Design review of an antibody Fv against a YgdI/YgdR family lipoprotein

The target is a YgdI/YgdR family lipoprotein from Verrucomicrobiaceae.

Target sequence: MIQRFCFALAALAMLACTSCSSSHYKITLRDGREFMTASKPEYNSKTGYYKFRALNDKDALIRSDEILMMNEL

Starting Fv: VH: EVQLQESGPSLVKPSQTLSLTCSVTGDSITSGLWSWIRKFPGNKLEYMGYILGSGSTNYHPSLKSRISITRDTSKNQYYLQLNSVTTEDTATYYCARALKNYWGQGTSVTVSS VL: DIVLTQSPATLSVTPGDSVSLSCRASQSVSSVLHWYQQKSHESPRLLIKYASTLQSGIPSRFSGSGSGTDFTLSINSVETEDFGMYFCQQIRSLPFTFGGGTKLEIK

The two are predicted to dock like this:
């Protein structure tokens, strides 16, 4: 009960911060691979993928369950 | 408060290796993206390359054959080596966590006989 | 490499004038472009990140606009402390590149 309310507030806070935040992230996969982004990763809940532009590549799609963490650079 | 400070020689002879140190305080270099940037006479800026906290590097293609960026996490320092310098490498050198807008004050390096 | 072309190279103004500085990219950088001010003997100072986001501590007379290939830094009512060099930087693609700069000087 409390958890869902706190999650919704945190999501709103993240959305407000993301309008002012970086496009540069390091994505670490569970297998140890790392990616550097040039756009904020966007999650599609219908597909389960994050989409982003890599620093040296065009677009990339990564399944959310392959991601260990995302860190703002 | 994060602070970066460059140190190294102000005069280097042609064909030698330029070696600079960036000392970081107020945050650990074990994460993030740590850069070397230089400004030439005439106010032209060049992004030389970076090292990640993990040790991975990326270099400007025009420098790739003679640049090396390394780190020592126990000292919280990262380094620039530029081999085989010429007078065209005369510049002010900055270390920076540029994506977070933290810059050192810069160090002037002249390459001259 | 993405080339950033800044114009004009030099802009001579009187304090109180309003000015616009141009940065044009050789290919799209989306909105992944920063504006810096650099005064003599100082490190670059970030003014605007991601084309239009004014940084904390930067006076509201500074603003940025544009996306893709055309970007503008505007200074409304230039003050004497604003004179110096202005650079744009793209951080969309490696290698990151800077524009050639615009010198803002007193008329």
């Amino acid at each position: 009960m409390i958890q869902r309310f706190c999650f919704a507030l945190a999501a709103l806070a993240m959305l407000a911060c993301t309008s002012c935040s970086s496009s540069h992230y390091k994505i670490t996969l569970r297998d140890g691979r790392e990616f550097m982004t040039a756009s904020k990763p966007e999650y599609n809940s219908k597909t389960g993928y994050y989409k982003f532009r890599a620093l040296n590549d065009k677009d990339a799609l990564i399944r959310s369950d392959e991601i260990l963490m995302m860190n703002e650079l | 408060e994060v602070q970066l400070q460059e140190s190294g020689p102000s005069l280097v002879k042609p064909s030698q290796t330029l070696s600079l140190t960036c000392s970081v305080t107020g945050d650990s270099i074990t994460s993030g993206l740590w850069s070397w940037i230089r400004k030439f006479p005439g106010n032209k800026l060049e992004y030389m390359g970076y090292i990640l906290g993990s040790g991975s590097t990326n270099y400007h293609p025009s420098l790739k054959s003679r640049i090396s960026i390394t780190r020592d996490t126990s000292k919280n320092q990262y380094y620039l080596q530029l081999n085989s310098v010429t007078t065209e490498d005369t510049a002010t050198y900055y270390c920076a966590r540029a994506l977070k807008n933290y810059w050192g004050q810069g160090t002037s390096v002249t390459v001259s006989s | 490499d993405i080339v950033l072309t800044q114009s004009p190279a030099t802009l001579s103004v009187t304090p109180g004038d309003s000015v616009s500085l141009s940065c044009r990219a050789s290919q799209s950088v989306s909105s992944v472009l920063h504006w810096y001010q650099q005064k003599s003997h100082e490190s670059p100072r970030l003014l605007i990140k991601y084309a239009s986001t004014l940084q904390s501590g930067i006076p509201s007379r500074f603003s940025g606009s544009g996306s893709g290939t055309d970007f503008t830094l505007s200074i409304n009512s230039v003050e004497t402390e604003d004179f110096g060099m202005y650079f744009c930087q793209q951080i969309r693609s490696l290698p990151f590149t800077f524009g050639g700069g615009t010198k803002l000087e007193i008329k």

All structures and binding outcomes described here come from computation, not from measurement.

The first design makes two changes, H:Leu33→Asp in CDR-H1 and L:Tyr50→Trp in CDR-L2 (H: and L: mark the heavy and light chains, each numbered sequentially; unprefixed residues are the target's). The template, meaning the best design so far, is the starting Fv, which has no reliable placement on the target and so no contacts to assign. Together the changes are predicted to be harmful. The variant is not reliably placed either, leaving no structural explanation.

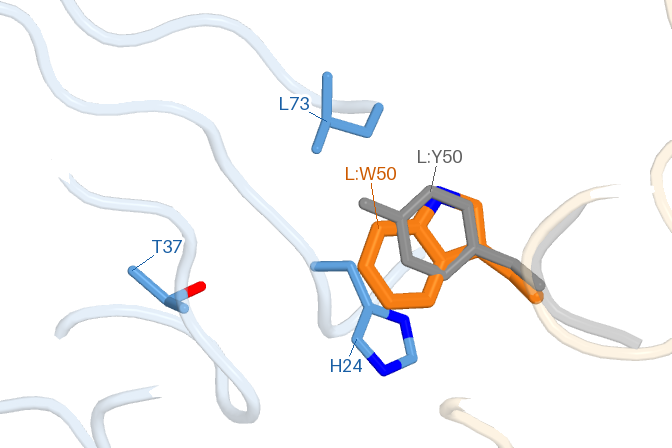
L:Tyr50→Trp near His24, Thr37 and Leu73, with the old binder overlaid on the new pose, the old side chain gray, the new one orange and target residues blue. The close-ups each come from a single predicted structure, whose polar contacts are dashed; only those that persist from model to model count as bonds in the text.

L:Phe96→Asp trades an aromatic ring in CDR-L3, with no known contacts, for a small acid. Predicted binding is weaker. The position of the Fv stays uncertain, so the loss of a nonpolar surface is only a possible cause.

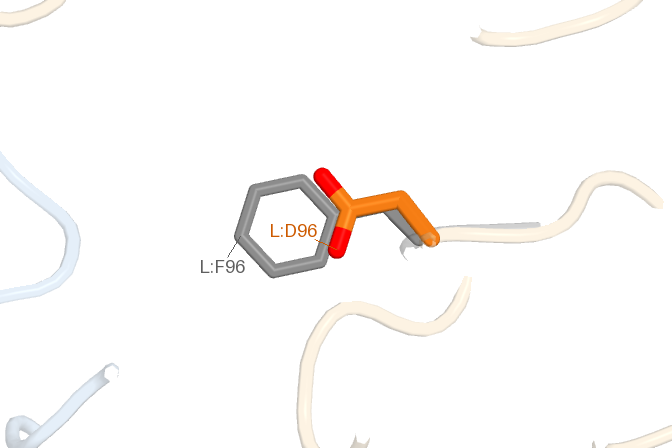
L:Phe96→Asp, with no target residue near enough to draw.

H:Leu33→Lys puts a positive charge in CDR-H1, again without a dependable pose to start from. This change is predicted to be harmful, and the starting Fv remains the template. No contacts can be read, but the poor showing of both the Asp and Lys designs suggests that this position prefers a nonpolar residue.

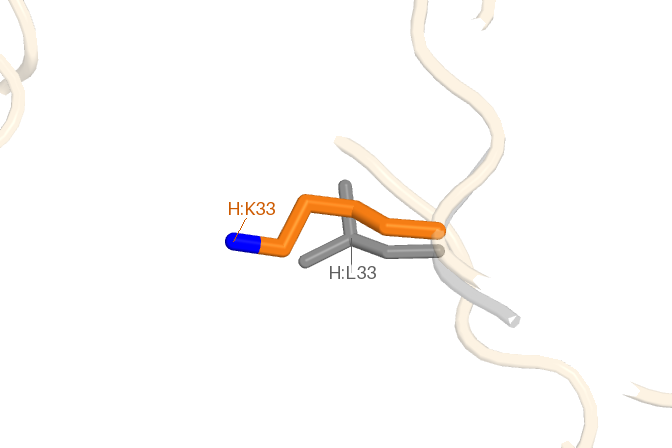
H:Leu33→Lys, with no target residue within drawing range.

The next design pairs H:Tyr50→Ser with H:Ser54→Arg in CDR-H2, where neither old residue has an assignable partner. Predicted binding is stronger, and this design becomes the template. The Fv now settles into a defined pose. H:Ser50 has no lasting target contact, and H:Arg54 lies near Lys26, a pairing of like charges that hardly explains the gain. Removing the ring may make room, or the long arginine may help seat the loop, but the two effects cannot be separated.

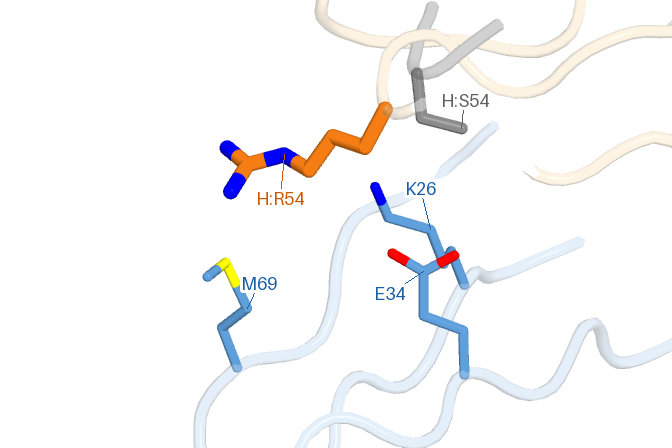
H:Ser54→Arg with the target's Lys26, Glu34 and Met69.

L:Gln27→Asn shortens a CDR-L1 side chain that only grazes Asp57. The change is predicted to be harmless, with no clear benefit, and is not carried forward. L:Asn27 has no persistent contact. Elsewhere, H:Arg54 gains a salt bridge to Glu34 and L:Tyr50 a hydrogen bond to the Ser23 backbone, while L:Arg92 loses its packing against Ala38 and its bond to the Ala54 backbone. These shifts may roughly cancel.

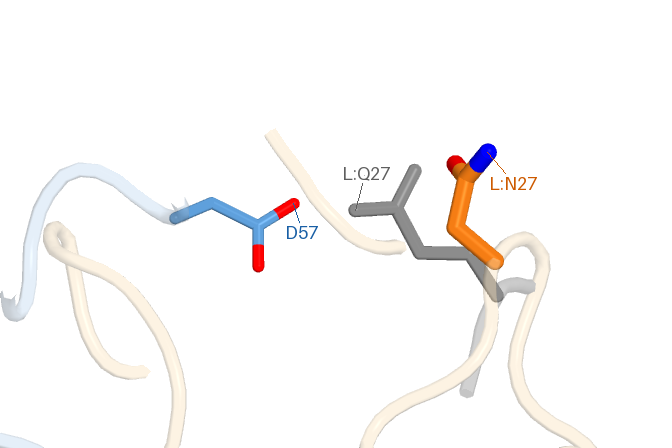
L:Gln27→Asn beside the target's Asp57.

H:Leu52→Phe enlarges a CDR-H2 residue that rests against Lys26 and Met36, both in target strands. Predicted binding is much weaker, and the defined pose is lost. Phenylalanine is nonpolar too, so the likely problem is shape: a broad, rigid ring may not fit where leucine does.

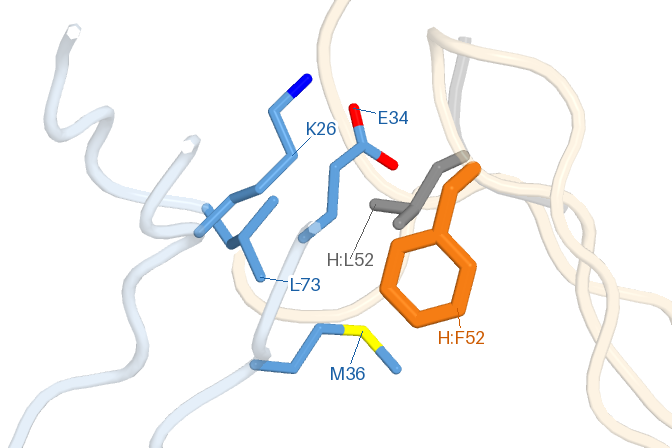
H:Leu52→Phe overlaid on the template's pose, with Lys26, Glu34, Met36 and Leu73.

In CDR-H3, H:Leu99→Pro replaces a side chain that lies against His24 and the target's terminal Leu73. The substitution is predicted to be harmful, and the Fv can no longer be placed with confidence. Proline has less reach and restricts the backbone, either of which could disturb the packing of this short loop.

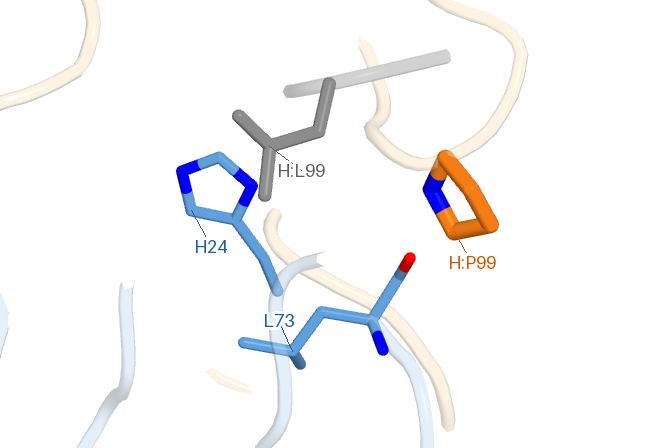
H:Leu99→Pro overlaid on the template's pose, with His24 and Leu73.

Another design combines H:Gly53→Ser and H:Arg54→Leu in CDR-H2. The glycine has no consistent target contact, and the arginine sits near Lys26. Binding is predicted to be weaker, and no reliable pose remains. Removing the like-charge pairing is evidently not enough to help here. The turn may need the flexibility of glycine, the reach of arginine, or both.

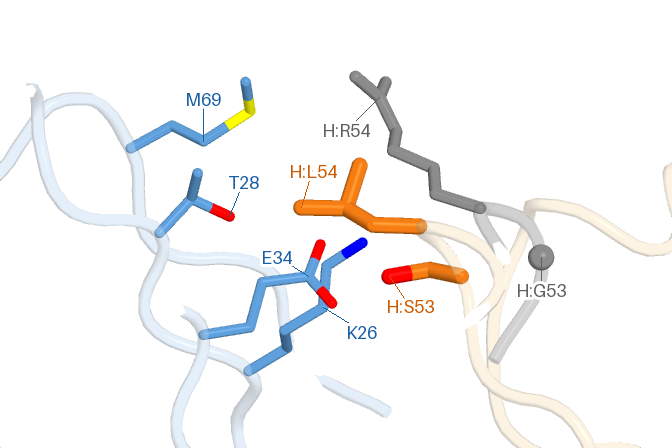
H:Gly53→Ser and H:Arg54→Leu overlaid on the template's pose, with Lys26, Thr28, Glu34 and Met69.

L:Val32→Ile and L:Tyr50→Phe are tested together. The valine, in CDR-L1, brushes Ser22, His24 and Ala38, while the tyrosine lies along the Ser22–His24 loop and hydrogen bonds to His24. The pair is predicted to be very harmful. The pose becomes uncertain, plausibly because phenylalanine lacks the hydroxyl for that bond, although crowding by the larger isoleucine could also contribute.

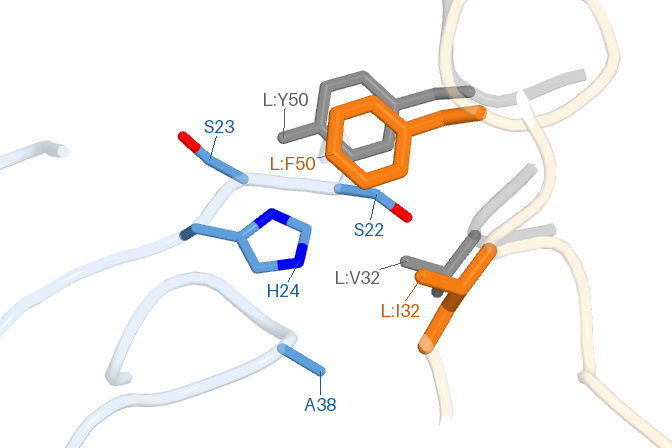
L:Val32→Ile and L:Tyr50→Phe overlaid on the template's pose, with Ser22, Ser23, His24 and Ala38.

L:Ile91→Met alters a CDR-L3 residue that packs against His24 and hydrogen bonds to it through its own backbone. Predicted binding is much stronger, making this the new template. L:Met91 keeps the bond but not the packing, and the gains appear in the heavy chain: H:Leu33 reaches Leu73, H:Leu52 meets Phe35, and H:Ser56 bonds to the Glu34 backbone. H:Arg54 is no longer close to Lys26, while H:Leu52 gives up Met36 and H:Lys100 loses a backbone bond to Leu73. A flexible, unbranched side chain probably lets the whole Fv seat better.

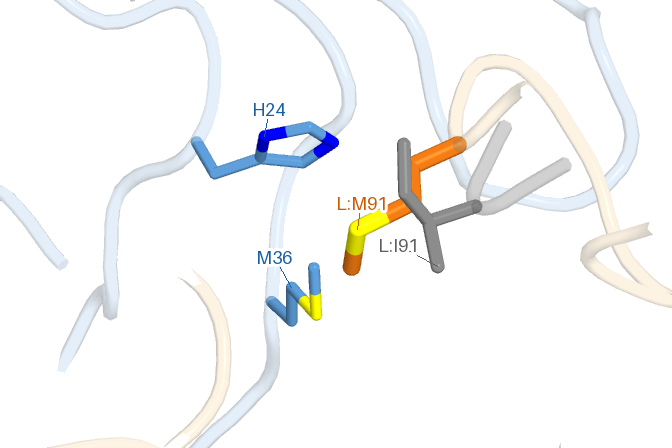
L:Ile91→Met with the target's His24 and Met36.

H:Arg54→Tyr changes a residue that now packs against Thr28 and Glu34 and bonds to Glu34 through its backbone. Predicted binding weakens. Tyrosine keeps both Glu34 contacts but not the one with Thr28. Arginine's flexibility and positive charge may suit this spot beside a glutamate, which would also fit the result of the leucine design.

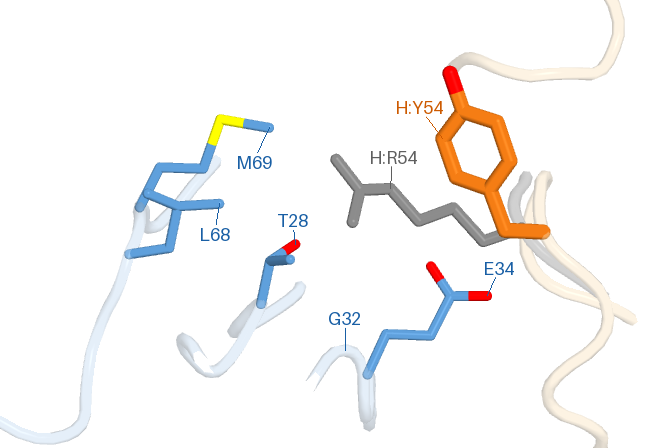
H:Arg54→Tyr with Thr28, Gly32, Glu34, Leu68 and Met69.

L:His34→Asn places a smaller polar residue at the end of CDR-L1, where the histidine makes only slight contact with His24. The change is predicted to be helpful and joins the template. L:Asn34 has no regular target contact, but L:Met91 now packs against His24. The benefit is probably indirect, with the smaller residue leaving the methionine room to settle.

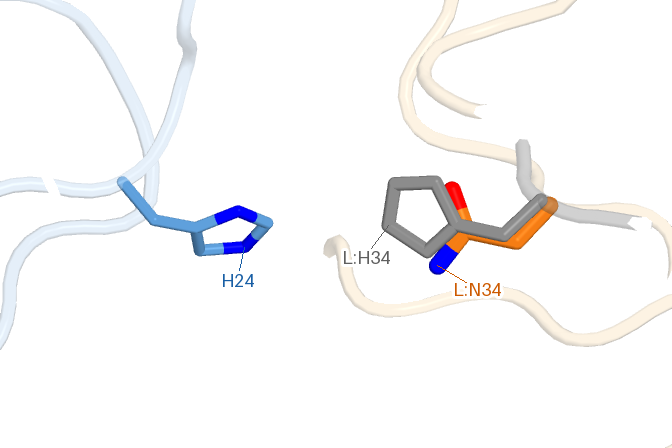
L:His34→Asn near the target's His24.

H:Leu99→Ile comes together with L:Tyr50→Arg. The leucine contacts His24 and Leu73, and the tyrosine covers Ser22 to His24, hydrogen bonding to the Ser22 and His24 side chains and the Ser23 and His24 backbone. This design is predicted to bind far more weakly. H:Ile99 keeps both partners, whereas L:Arg50 shifts to Ser21 and Ser23 and bonds only to the Ser21 backbone. H:Thr30 loses its bond to Lys26, H:Leu33 leaves Leu73, H:Leu52 trades Glu34 for Met36, and H:Arg54 again approaches Lys26. Loss of the tyrosine network is the likelier cause, though neither change is tested alone.

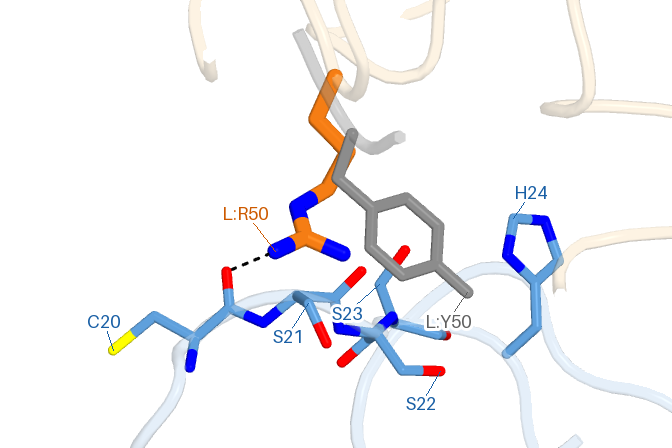
L:Tyr50→Arg with target residues Cys20, Ser21, Ser22, Ser23 and His24.

H:Leu52→Lys introduces a charge where leucine now nestles among Lys26, Glu34, Phe35 and Leu73. The predicted effect is very harmful, and the Fv loses its defined placement. Although Glu34 offers an opposite charge, the lysine would also face Lys26 and nonpolar groups. With the phenylalanine result, this suggests a site that needs both the shape and the hydrophobicity of leucine.

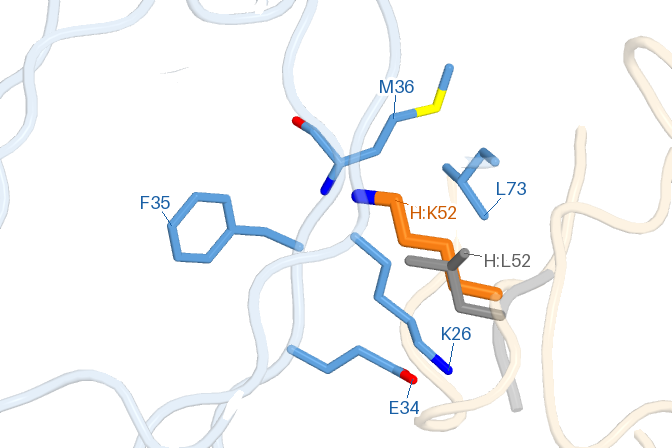
H:Leu52→Lys overlaid on the template's pose, with Lys26, Glu34, Phe35, Met36 and Leu73.

H:Asn58→Asp converts a CDR-H2 amide that rests on Leu55 into an acid of similar size. Binding is predicted to be much weaker. H:Asp58 leaves Leu55 and only skims Met36. H:Leu52 exchanges Leu73 for Met36, H:Ser56 bonds to the side chain of Glu34 instead of its backbone, and H:Thr30 loses its bond to Lys26. A charge is probably costly against this nonpolar patch and displaces the loop.

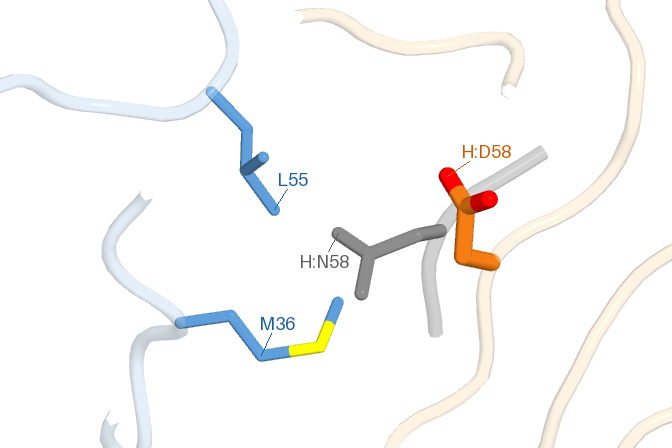
H:Asn58→Asp with the target's Met36 and Leu55.

The best design overall carries H:Tyr50→Ser, H:Ser54→Arg, L:Ile91→Met and L:His34→Asn. Its predicted binding is far stronger than that of the starting Fv, and its interface is modelled with confidence.

Final Fv: VH: EVQLQESGPSLVKPSQTLSLTCSVTGDSITSGLWSWIRKFPGNKLEYMGSILGRGSTNYHPSLKSRISITRDTSKNQYYLQLNSVTTEDTATYYCARALKNYWGQGTSVTVSS VL: DIVLTQSPATLSVTPGDSVSLSCRASQSVSSVLNWYQQKSHESPRLLIKYASTLQSGIPSRFSGSGSGTDFTLSINSVETEDFGMYFCQQMRSLPFTFGGGTKLEIK

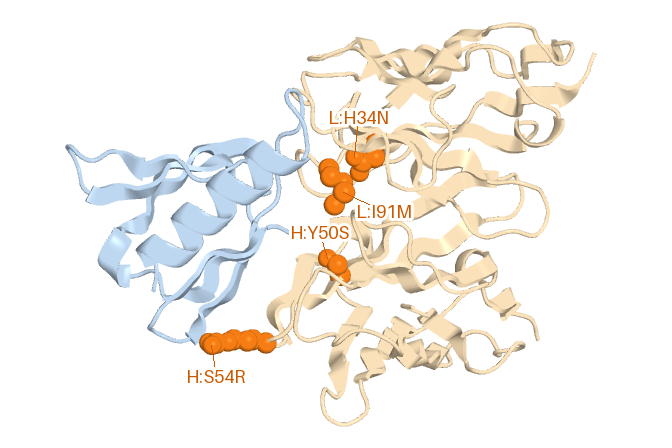
The final complex, with the target pale blue, the binder pale orange and the side chains that differ from the start as orange spheres.

At the Ser22–His24 loop, the predictions favor a residue that can both pack and hydrogen bond, as L:Tyr50 does, supported by flexible L:Met91, small L:Asn34 and aliphatic H:Leu99. Along the strands, they favor leucine at H:52 and a CDR-H2 turn of H:Gly53, H:Arg54 and H:Ser56 whose backbone bonds to Glu34, with H:Thr30 bonding to Lys26 and serine accompanying them at H:50. Met36, Leu55 and Leu73 are best met by uncharged side chains: H:Leu33, H:Asn58 and L:Phe96. L:Arg92 adds a salt bridge to Asp57 and L:Leu94 a backbone bond to Leu55, though neither position is varied.

The predictions argue against introducing charge at H:33, H:52, H:58 or L:96, a ring at H:52 or H:54, or proline at H:99. They also favor leaving L:Tyr50 in place, although it is only ever replaced alongside another change.